Mutations of a minibinder against a CinA family protein

The target is a CinA family protein from Acidimicrobiia, and the binder is an 85-residue minibinder.

Target sequence: MGDGAPGDDDLAAAAGRIGAALGERGGALGVAESLTGGMVASVLSRAEGSSDWFAGGVVAYRRSVKHDVLGVPPGPVVTERAAMAMAEGVASLLGVDIGVGLTGAGGPDPQDGAPPGTVWMAVHHDGVTRSVVHNFDDDNPSVVCRRSCAAALDLVEETLGSG
Starting binder sequence: MELPFDLDPSYNKETGELVINGKLKKDDKKKRKVRIRIRKLPDDDGGDKDPFLIRIDAYDDDDDGNEANLSLVRFAIREFREKRR

This is the structural model for those sequences.
Amino acid sequence: MGDGAPGDDDLAAAAGRIGAALGERGGALGVAESLTGGMVASVLSRAEGSSDWFAGGVVAYRRSVKHDVLGVPPGPVVTERAAMAMAEGVASLLGVDIGVGLTGAGGPDPQDGAPPGTVWMAVHHDGVTRSVVHNFDDDNPSVVCRRSCAAALDLVEETLGSG
Amino acid sequence: MELPFDLDPSYNKETGELVINGKLKKDDKKKRKVRIRIRKLPDDDGGDKDPFLIRIDAYDDDDDGNEANLSLVRFAIREFREKRR
Repeated sequence: MGDGAPGDDDLAAAAGRIGAALGERGGALGVAESLTGGMVASVLSRAEGSSDWFAGGVVAYRRSVKHDVLGVPPGPVVTERAAMAMAEGVASLLGVDIGVGLTGAGGPDPQDGAPPGTVWMAVHHDGVTRSVVHNFDDDNPSVVCRRSCAAALDLVEETLGSG
Repeated sequence: MELPFDLDPSYNKETGELVINGKLKKDDKKKRKVRIRIRKLPDDDGGDKDPFLIRIDAYDDDDDGNEANLSLVRFAIREFREKRR
């Protein structure tokens, strides 16, 4: 393994920094996950004081869940548009200031036309939704899942730092 | 506001998990079912509000929009919050 996946301590440290930032500025966070299966929510929930700033999450594997509950438009769901809709939809559903959406092809097979390791992410905050794509170039679902979790936490930190 | 589902909720006070099983009220060929699970997530310190995780299992077998599914999820969140009081 040329570049190891993030470890539990790395993820916990990122979640801790997010919690500290939200404790100072206020606000609440919610997540909508697909390929990561609840890992982002689990990592965030374990951070100190998380019940004060973390509402929880939605695991949305199925297209119908993404469409019906989170407002993802019909069609492919490993896309920028889908990740943005998931972030916006979860923020609305949970009544929080910040929504995070992740959708991707965790592997080993392609999903929805996207090669393994393709993960779209978005953060909705203050009426603005930002997105990023990662092409992790790995078809091991466990590695892609952990890297996706770390990247999502990094995106949240970046969003909080720019305000 | 009536949901178009026959619902069978159950709440486990020991685990903090709400499970709602539902069937569409109207009969159809596929006997569409939904299962929503909401559970408390562990937190590091016991704050005032518990974060929760929602999992939505099988229901309609296609990608068609169904606004009843959002209403059901909102109902499930309200029920979960009531059970935890």

Everything described here is computed, not measured: the structures are models, and each effect is read from how a structure prediction model scores the interface.

The first mutant combines Pro42Val and Asp57Trp in the binder. Pro42 sits in a loop, where its backbone hydrogen-bonds to the target's Ser45; Asp57, in strand 4, lightly touches the target's Arg62. The mutant ranks far worse than the starting design, which remains the running best. The model no longer places the binder with confidence, so no new contacts can be read. Replacing an acidic residue near an arginine with a large, uncharged one may contribute, but the two mutations are not separated.

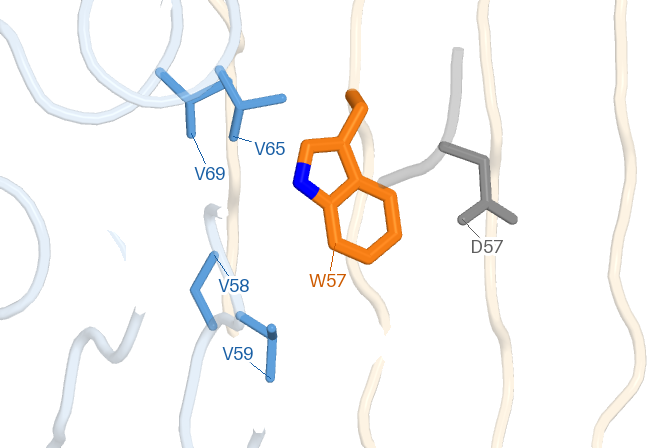
Asp57Trp laid onto the earlier design's pose, with the old side chain in gray, the new one in orange and target residues Val58, Val59, Val65 and Val69 in blue. Each close-up shows one of several predicted models, with close polar atoms joined by dashes; a bond that most other predictions lack is treated as absent in the text.

Next come Leu41Arg and Asp44Glu, both in the same binder loop. Leu41 rests against the target's Ala41 and Ser45, while Asp44 lies against its Glu48. This mutant also ranks far worse, and the running best is unchanged. Again the pose is too uncertain to interpret. Asp44Glu keeps the charge, so the likelier problem is a charged arginine in place of an apolar leucine, though the pair was tested only together.

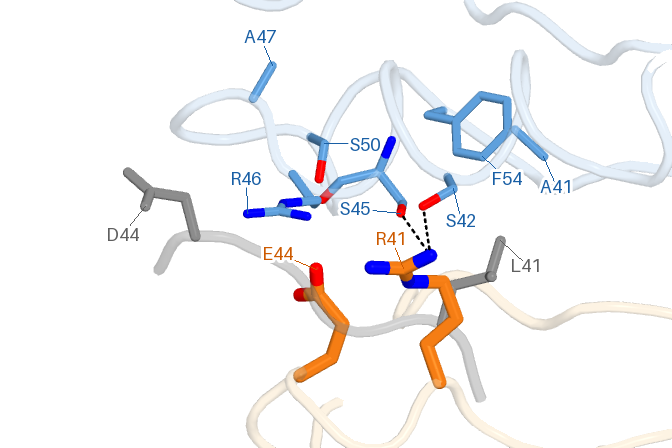
Leu41Arg and Asp44Glu, with target residues including Ala41, Ser45 and Arg46.

Gly65Pro changes a binder loop residue shortly before helix 1. The glycine makes only slight contact with the target's Asp68. The mutant ranks better and becomes the running best. The proline touches Asp68 just as lightly, so the contacts do not explain the gain; proline is more rigid than glycine and may steady the loop.

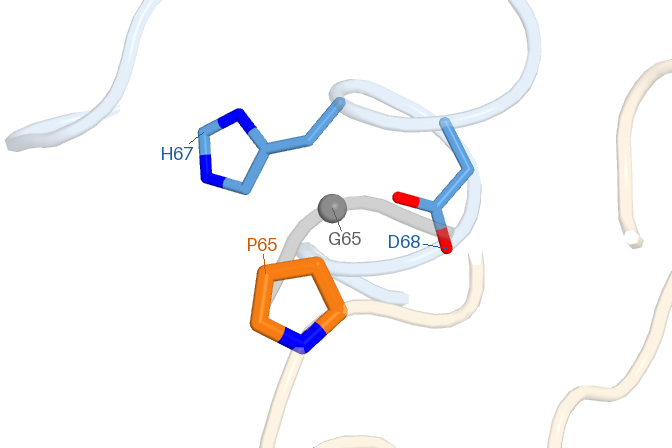
Gly65Pro, with target residues His67 and Asp68.

Arg55Thr is in strand 4. The arginine side chain hydrogen-bonds to the backbone of the target's Gly37 and lies along its Val59. The mutant ranks about level with the running best, and the mutation is not carried forward. Threonine only grazes Val59 and loses the bond to Gly37, which suggests that the arginine's contacts add little to the predicted binding.

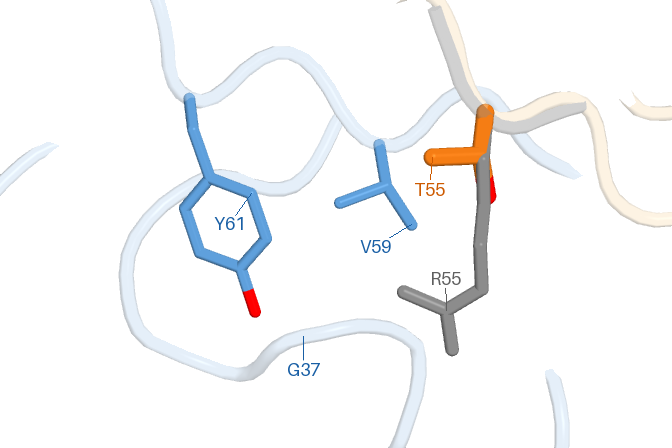
Arg55Thr, with target residues Gly37, Val59 and Tyr61.

The next mutant pairs Leu3Lys with Ile54Met. Leu3 lies in a loop and has no steady contact with the target. Ile54, in strand 4, forms backbone hydrogen bonds with the target's Gly57 and Val59, and its side chain covers Val58. The mutant ranks far worse and is set aside. Met54 keeps the backbone pairing but loses the contact with Val58, while Lys3 still touches nothing. That one lost contact seems a thin explanation for so large a drop; swapping an apolar leucine for a charged lysine may disturb the binder itself.

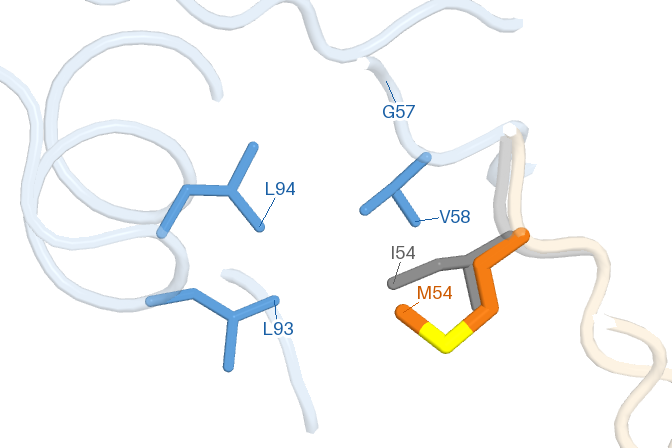
Ile54Met, with target residues Gly57, Val58, Leu93 and Leu94.

Pro42Tyr and Asn66Lys alter two binder loops. The backbone of Pro42 hydrogen-bonds to the target's Ser45 and the proline ring sits against Arg46; the backbone of Asn66 hydrogen-bonds to Asp68. Together the mutations rank worse, so the running best stays. Tyr42 now leans on Ser45 and Lys66 on Asp68, but both backbone hydrogen bonds are gone. Their loss may outweigh the new side-chain contacts.

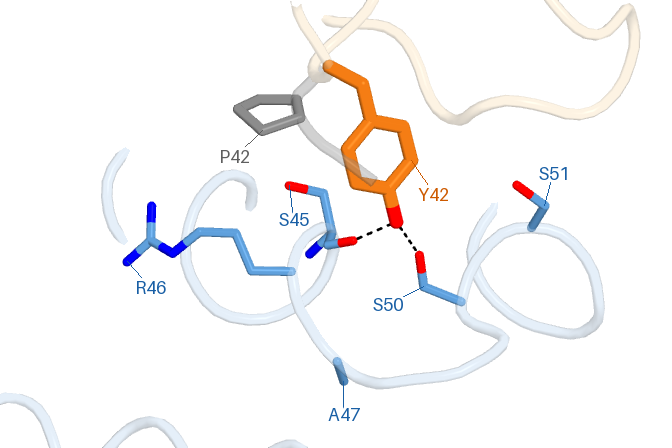
Pro42Tyr, with target residues including Ser45, Arg46 and Ser50.

Pro51Glu and Pro65Glu replace two loop prolines of the binder with acids. Pro51 nestles among the target's Ser45, Ser51 and Phe54, while Pro65 makes slight contact with Asp68. This mutant ranks far worse and is not kept. No reliable pose remains from which to read contacts. A charge beside Phe54 and a second acid near Asp68 are both plausible causes, and nothing here separates them.

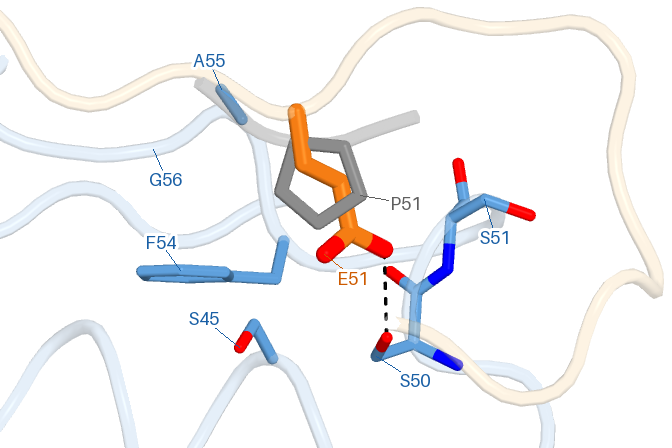
Pro51Glu, with target residues including Ser45, Ser51 and Phe54.

In strand 4, Leu53Gln is combined with Arg55Met. Leu53 covers the target's Gly38, Gly57 and Val59; Arg55 makes the Gly37 and Val59 contacts described above. The result ranks far worse, leaving the running best in place. Gln53 and Met55 each retain contact with Val59 alone. Because Arg55Thr also gives up the Gly37 bond at no clear cost, the polar glutamine is the likelier culprit, although Arg55Met was never tried by itself.

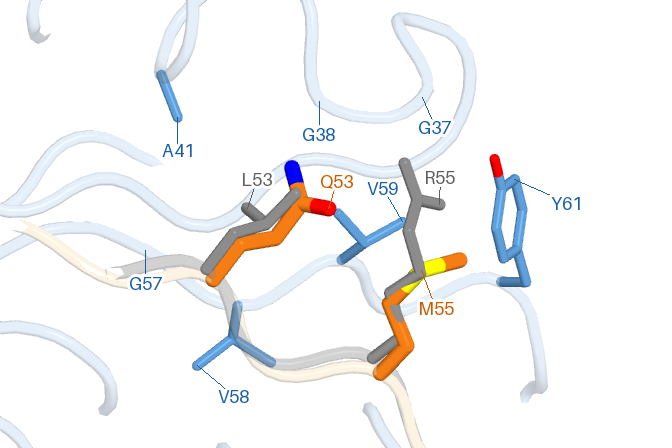
Leu53Gln and Arg55Met, with target residues including Gly37, Gly38, Gly57 and Val59.

Arg55Thr returns, now with Asn69Leu. Asn69, in helix 1, hydrogen-bonds to the target's Asp68 and lies against it. The mutant ranks better, and both mutations enter the running best. Leu69 reaches Val65 and Val69 as well as Asp68. Elsewhere, the binder's Tyr59 gains a backbone hydrogen bond to the target's Ser64, and its Asp60 gains a salt bridge with Arg62 and a hydrogen bond to the backbone of Ser64. Since Arg55Thr alone changes little, the apolar leucine facing two valines probably accounts for much of the gain, but Asn69Leu has no test of its own.

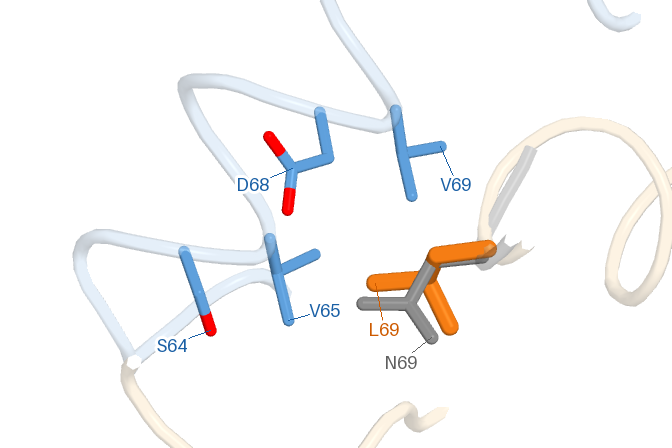
Asn69Leu, with target residues Ser64, Val65, Asp68 and Val69.

Pro42His and Lys49Thr fall in the binder loop that faces the target's Ser45, Ser50 and Ser51. Pro42 offers its backbone hydrogen bond to Ser45, and Lys49 lightly touches Ser51. The mutant ranks about the same, so neither mutation is kept. His42 rests on Ser45 and hydrogen-bonds to Ser50, Thr49 bonds to the backbone of Ser51, and the binder's Asp50 also bonds to Ser51. These polar contacts may simply offset the one that is lost.

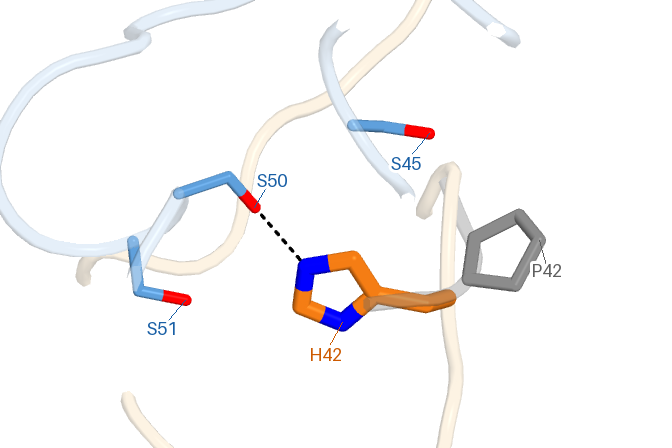
Pro42His, with target residues Ser45, Ser50 and Ser51.

Phe52Tyr and Leu53Tyr are neighbors in strand 4. Phe52 pairs through its backbone with the target's Ala55 and Gly57 and places its ring against Leu94; Leu53 covers Gly38, Gly57 and Val59. The double mutant ranks worse, and the running best stands. Tyr52 retains all of Phe52's contacts, whereas Tyr53 loses Gly57. The binder's Asp44 also comes close to the target's Glu48, a pairing of like charges. The larger, more polar Tyr53 may fit less well than leucine, but the mutations were not separated.

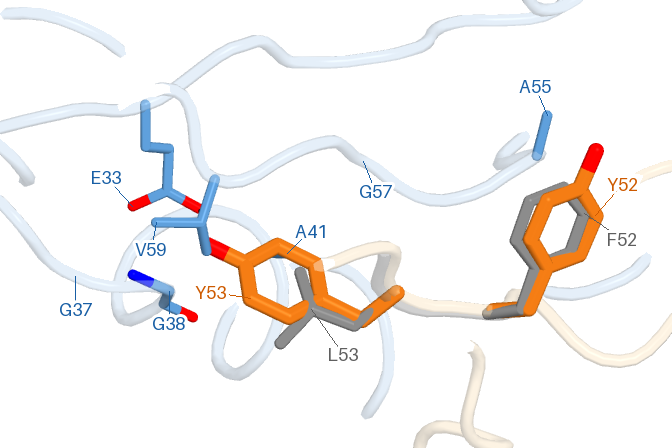
Leu53Tyr and Phe52Tyr, with target residues including Gly38, Ala55, Gly57 and Val59.

Asp45Tyr and Asp50Asn are both in the binder's loop. Asp45 hydrogen-bonds to the target's Ser51, which Asp50 only brushes. The mutant holds level with the running best and is not adopted. Tyr45 moves onto Glu48, and Asn50 has no steady contact. The tyrosine's new contact may compensate for the lost hydrogen bond.

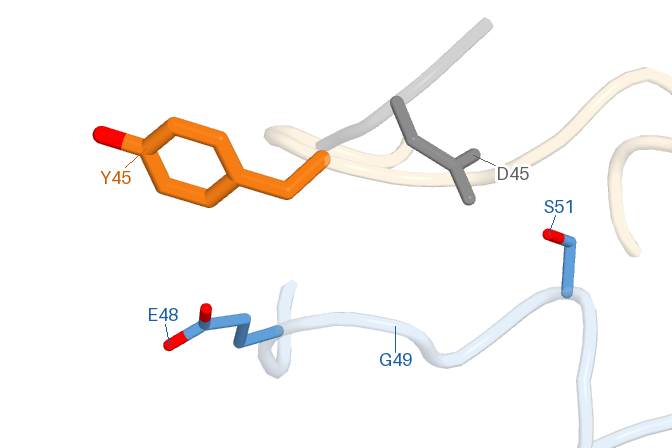
Asp45Tyr, with target residues Glu48, Gly49 and Ser51.

Phe52Val is paired with Asn66Tyr. Phe52 has the backbone pairing and Leu94 contact already described, and Asn66 now only skims the target's Asp68. This mutant too ranks about the same, and the running best does not change. Val52 preserves the backbone pairing but is too small to keep the Leu94 contact; Tyr66 gains a backbone hydrogen bond to Asp68. The loss and the gain may balance.

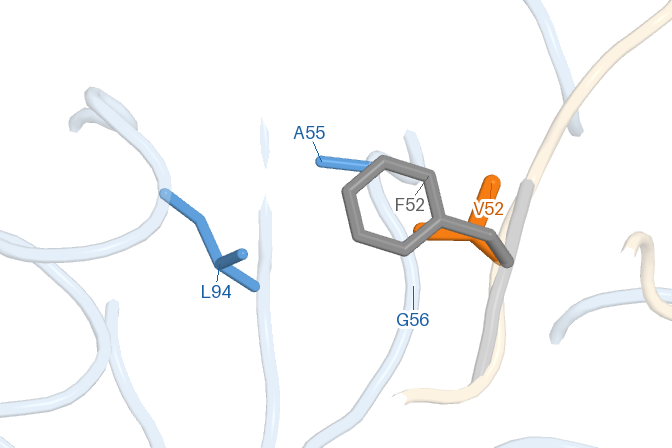
Phe52Val, with target residues Ala55, Gly56 and Leu94.

Asp43Arg and Ile56Val come next. Asp43, in the loop, lightly touches the target's Ser45, Ser50 and Ser51, while Ile56, in strand 4, lies against Val65 and Val69. There is no real change in rank, and neither mutation is carried forward. Arg43 keeps those light contacts and adds one with Arg46, a residue of like charge. Val56 keeps Val65 but loses Val69. It is still apolar, which may be why the shorter side chain is tolerated.

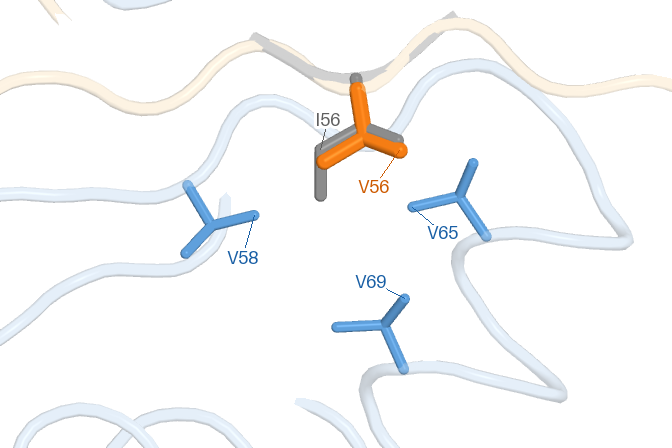
Ile56Val, with target residues Val58, Val65 and Val69.

Asp60Ser and Leu69Lys strike the contacts near helix 1. Asp60, in a loop, forms a salt bridge with the target's Arg62 and hydrogen bonds with Ser64; Leu69 covers Val65, Asp68 and Val69. The mutant ranks worse and is dropped. Ser60 only grazes Ser64, and Tyr59 loses its backbone hydrogen bond there. Lys69 forms a salt bridge with Asp68 but leaves both valines. One new charge pair apparently does not repay these combined losses.

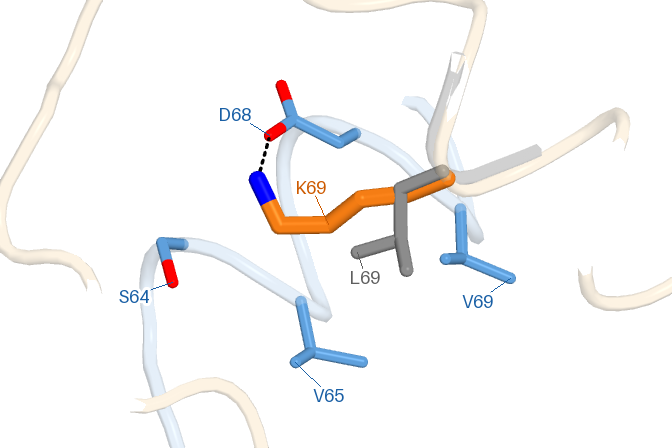
Leu69Lys, with target residues Ser64, Val65, Asp68 and Val69.

Pro42Asn and Gly46Asp return to the binder's loop. Pro42 still makes its backbone hydrogen bond to the target's Ser45, and Gly46 has no steady contact. The mutant ranks better and becomes the running best, with both mutations retained. Asn42 only lightly touches Ser45, Ser50 and Ser51. Asp46, however, hydrogen-bonds to Ser51 and rests against it, while the binder's Lys49 now contacts Ser51 and forms a salt bridge with Asp52. The added polar and charged contacts plausibly favor the pair, with Asp46 the more visible contributor.

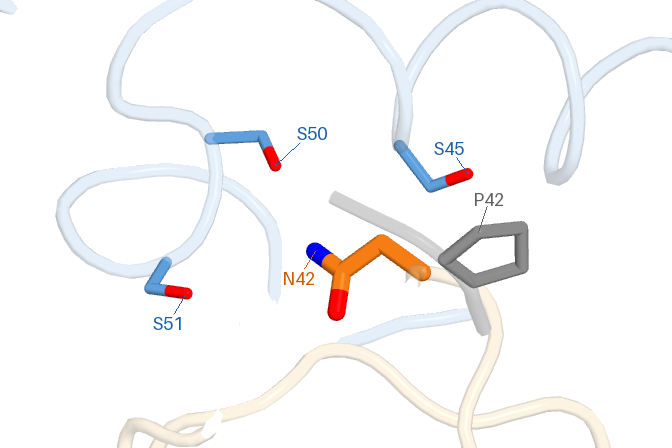
Pro42Asn, with target residues Ser45, Ser50 and Ser51.

Ile54Met is tried again, this time with Asp64Glu. Ile54 has the same backbone pairing and Val58 contact as before, and Asp64, in a loop, has no steady contact. The mutant ranks about the same, so the running best is retained. Met54 keeps both the pairing and Val58, Glu64 still touches nothing, and Leu69 regains Val65. Methionine is also apolar, which may explain why it is tolerated here.

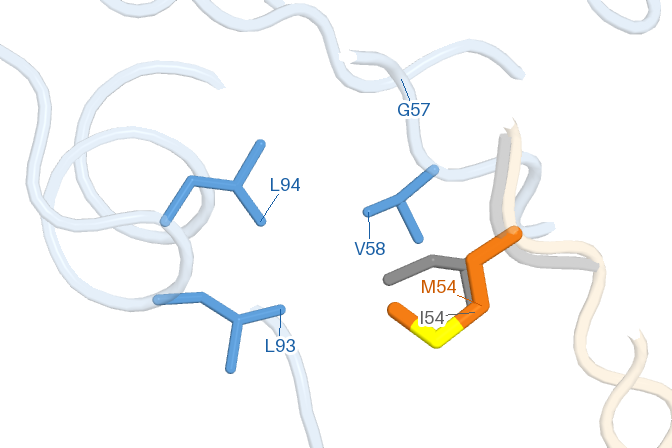
Ile54Met, with target residues Gly57, Val58, Leu93 and Leu94.

The best design overall is therefore the one carrying Pro42Asn, Gly46Asp, Arg55Thr, Gly65Pro and Asn69Leu. It ranks far better than the start, and its modelled interface is confident.

Final binder sequence: MELPFDLDPSYNKETGELVINGKLKKDDKKKRKVRIRIRKLNDDDDGDKDPFLITIDAYDDDDDPNEALLSLVRFAIREFREKRR

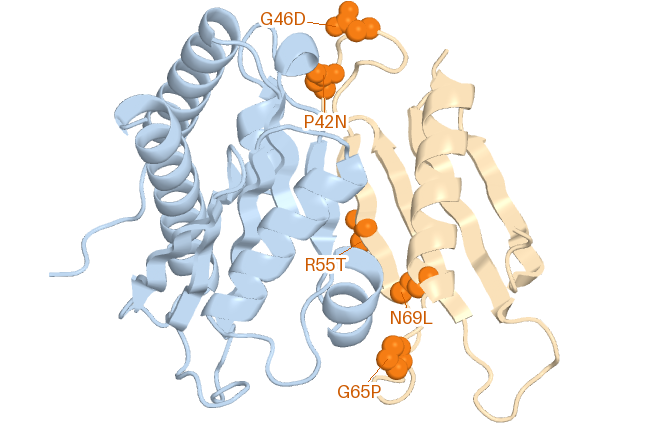
The whole final complex, with the target in pale blue, the binder in pale orange and the side chains that differ from the start as orange spheres.

For this target, the predictions favor a binder with an apolar core, strand pairing and a polar loop at the edge. In strand 4, residues 52 and 54 pair with the target's backbone from Ala55 to Val59. Position 53 seems to want leucine, since both mutants that replace it rank lower, though each carries a second mutation. Positions 52, 54 and 56 tolerate some other apolar side chains, and position 55 does not need arginine.

On helix 1, leucine at 69 suits the target's Val65 and Val69 better than asparagine or lysine appears to, again with partner mutations present. Leu70, Val73 and Ile77 extend this apolar face toward Val69 and Leu93, but were never varied. In the loops, Leu41 and Pro51 fill apolar roles, and the mutants that put a charge at either one rank far worse.

Around the target's Ser51 and Asp52, small polar or charged residues serve better: Asp46 and Lys49 supply them in the final model. Asp57 forms a salt bridge with Arg62 there, so an acid is a sensible choice at that position. The predictions advise against charged or polar side chains in the apolar contacts, and against counting on a single new salt bridge to repay lost apolar contact.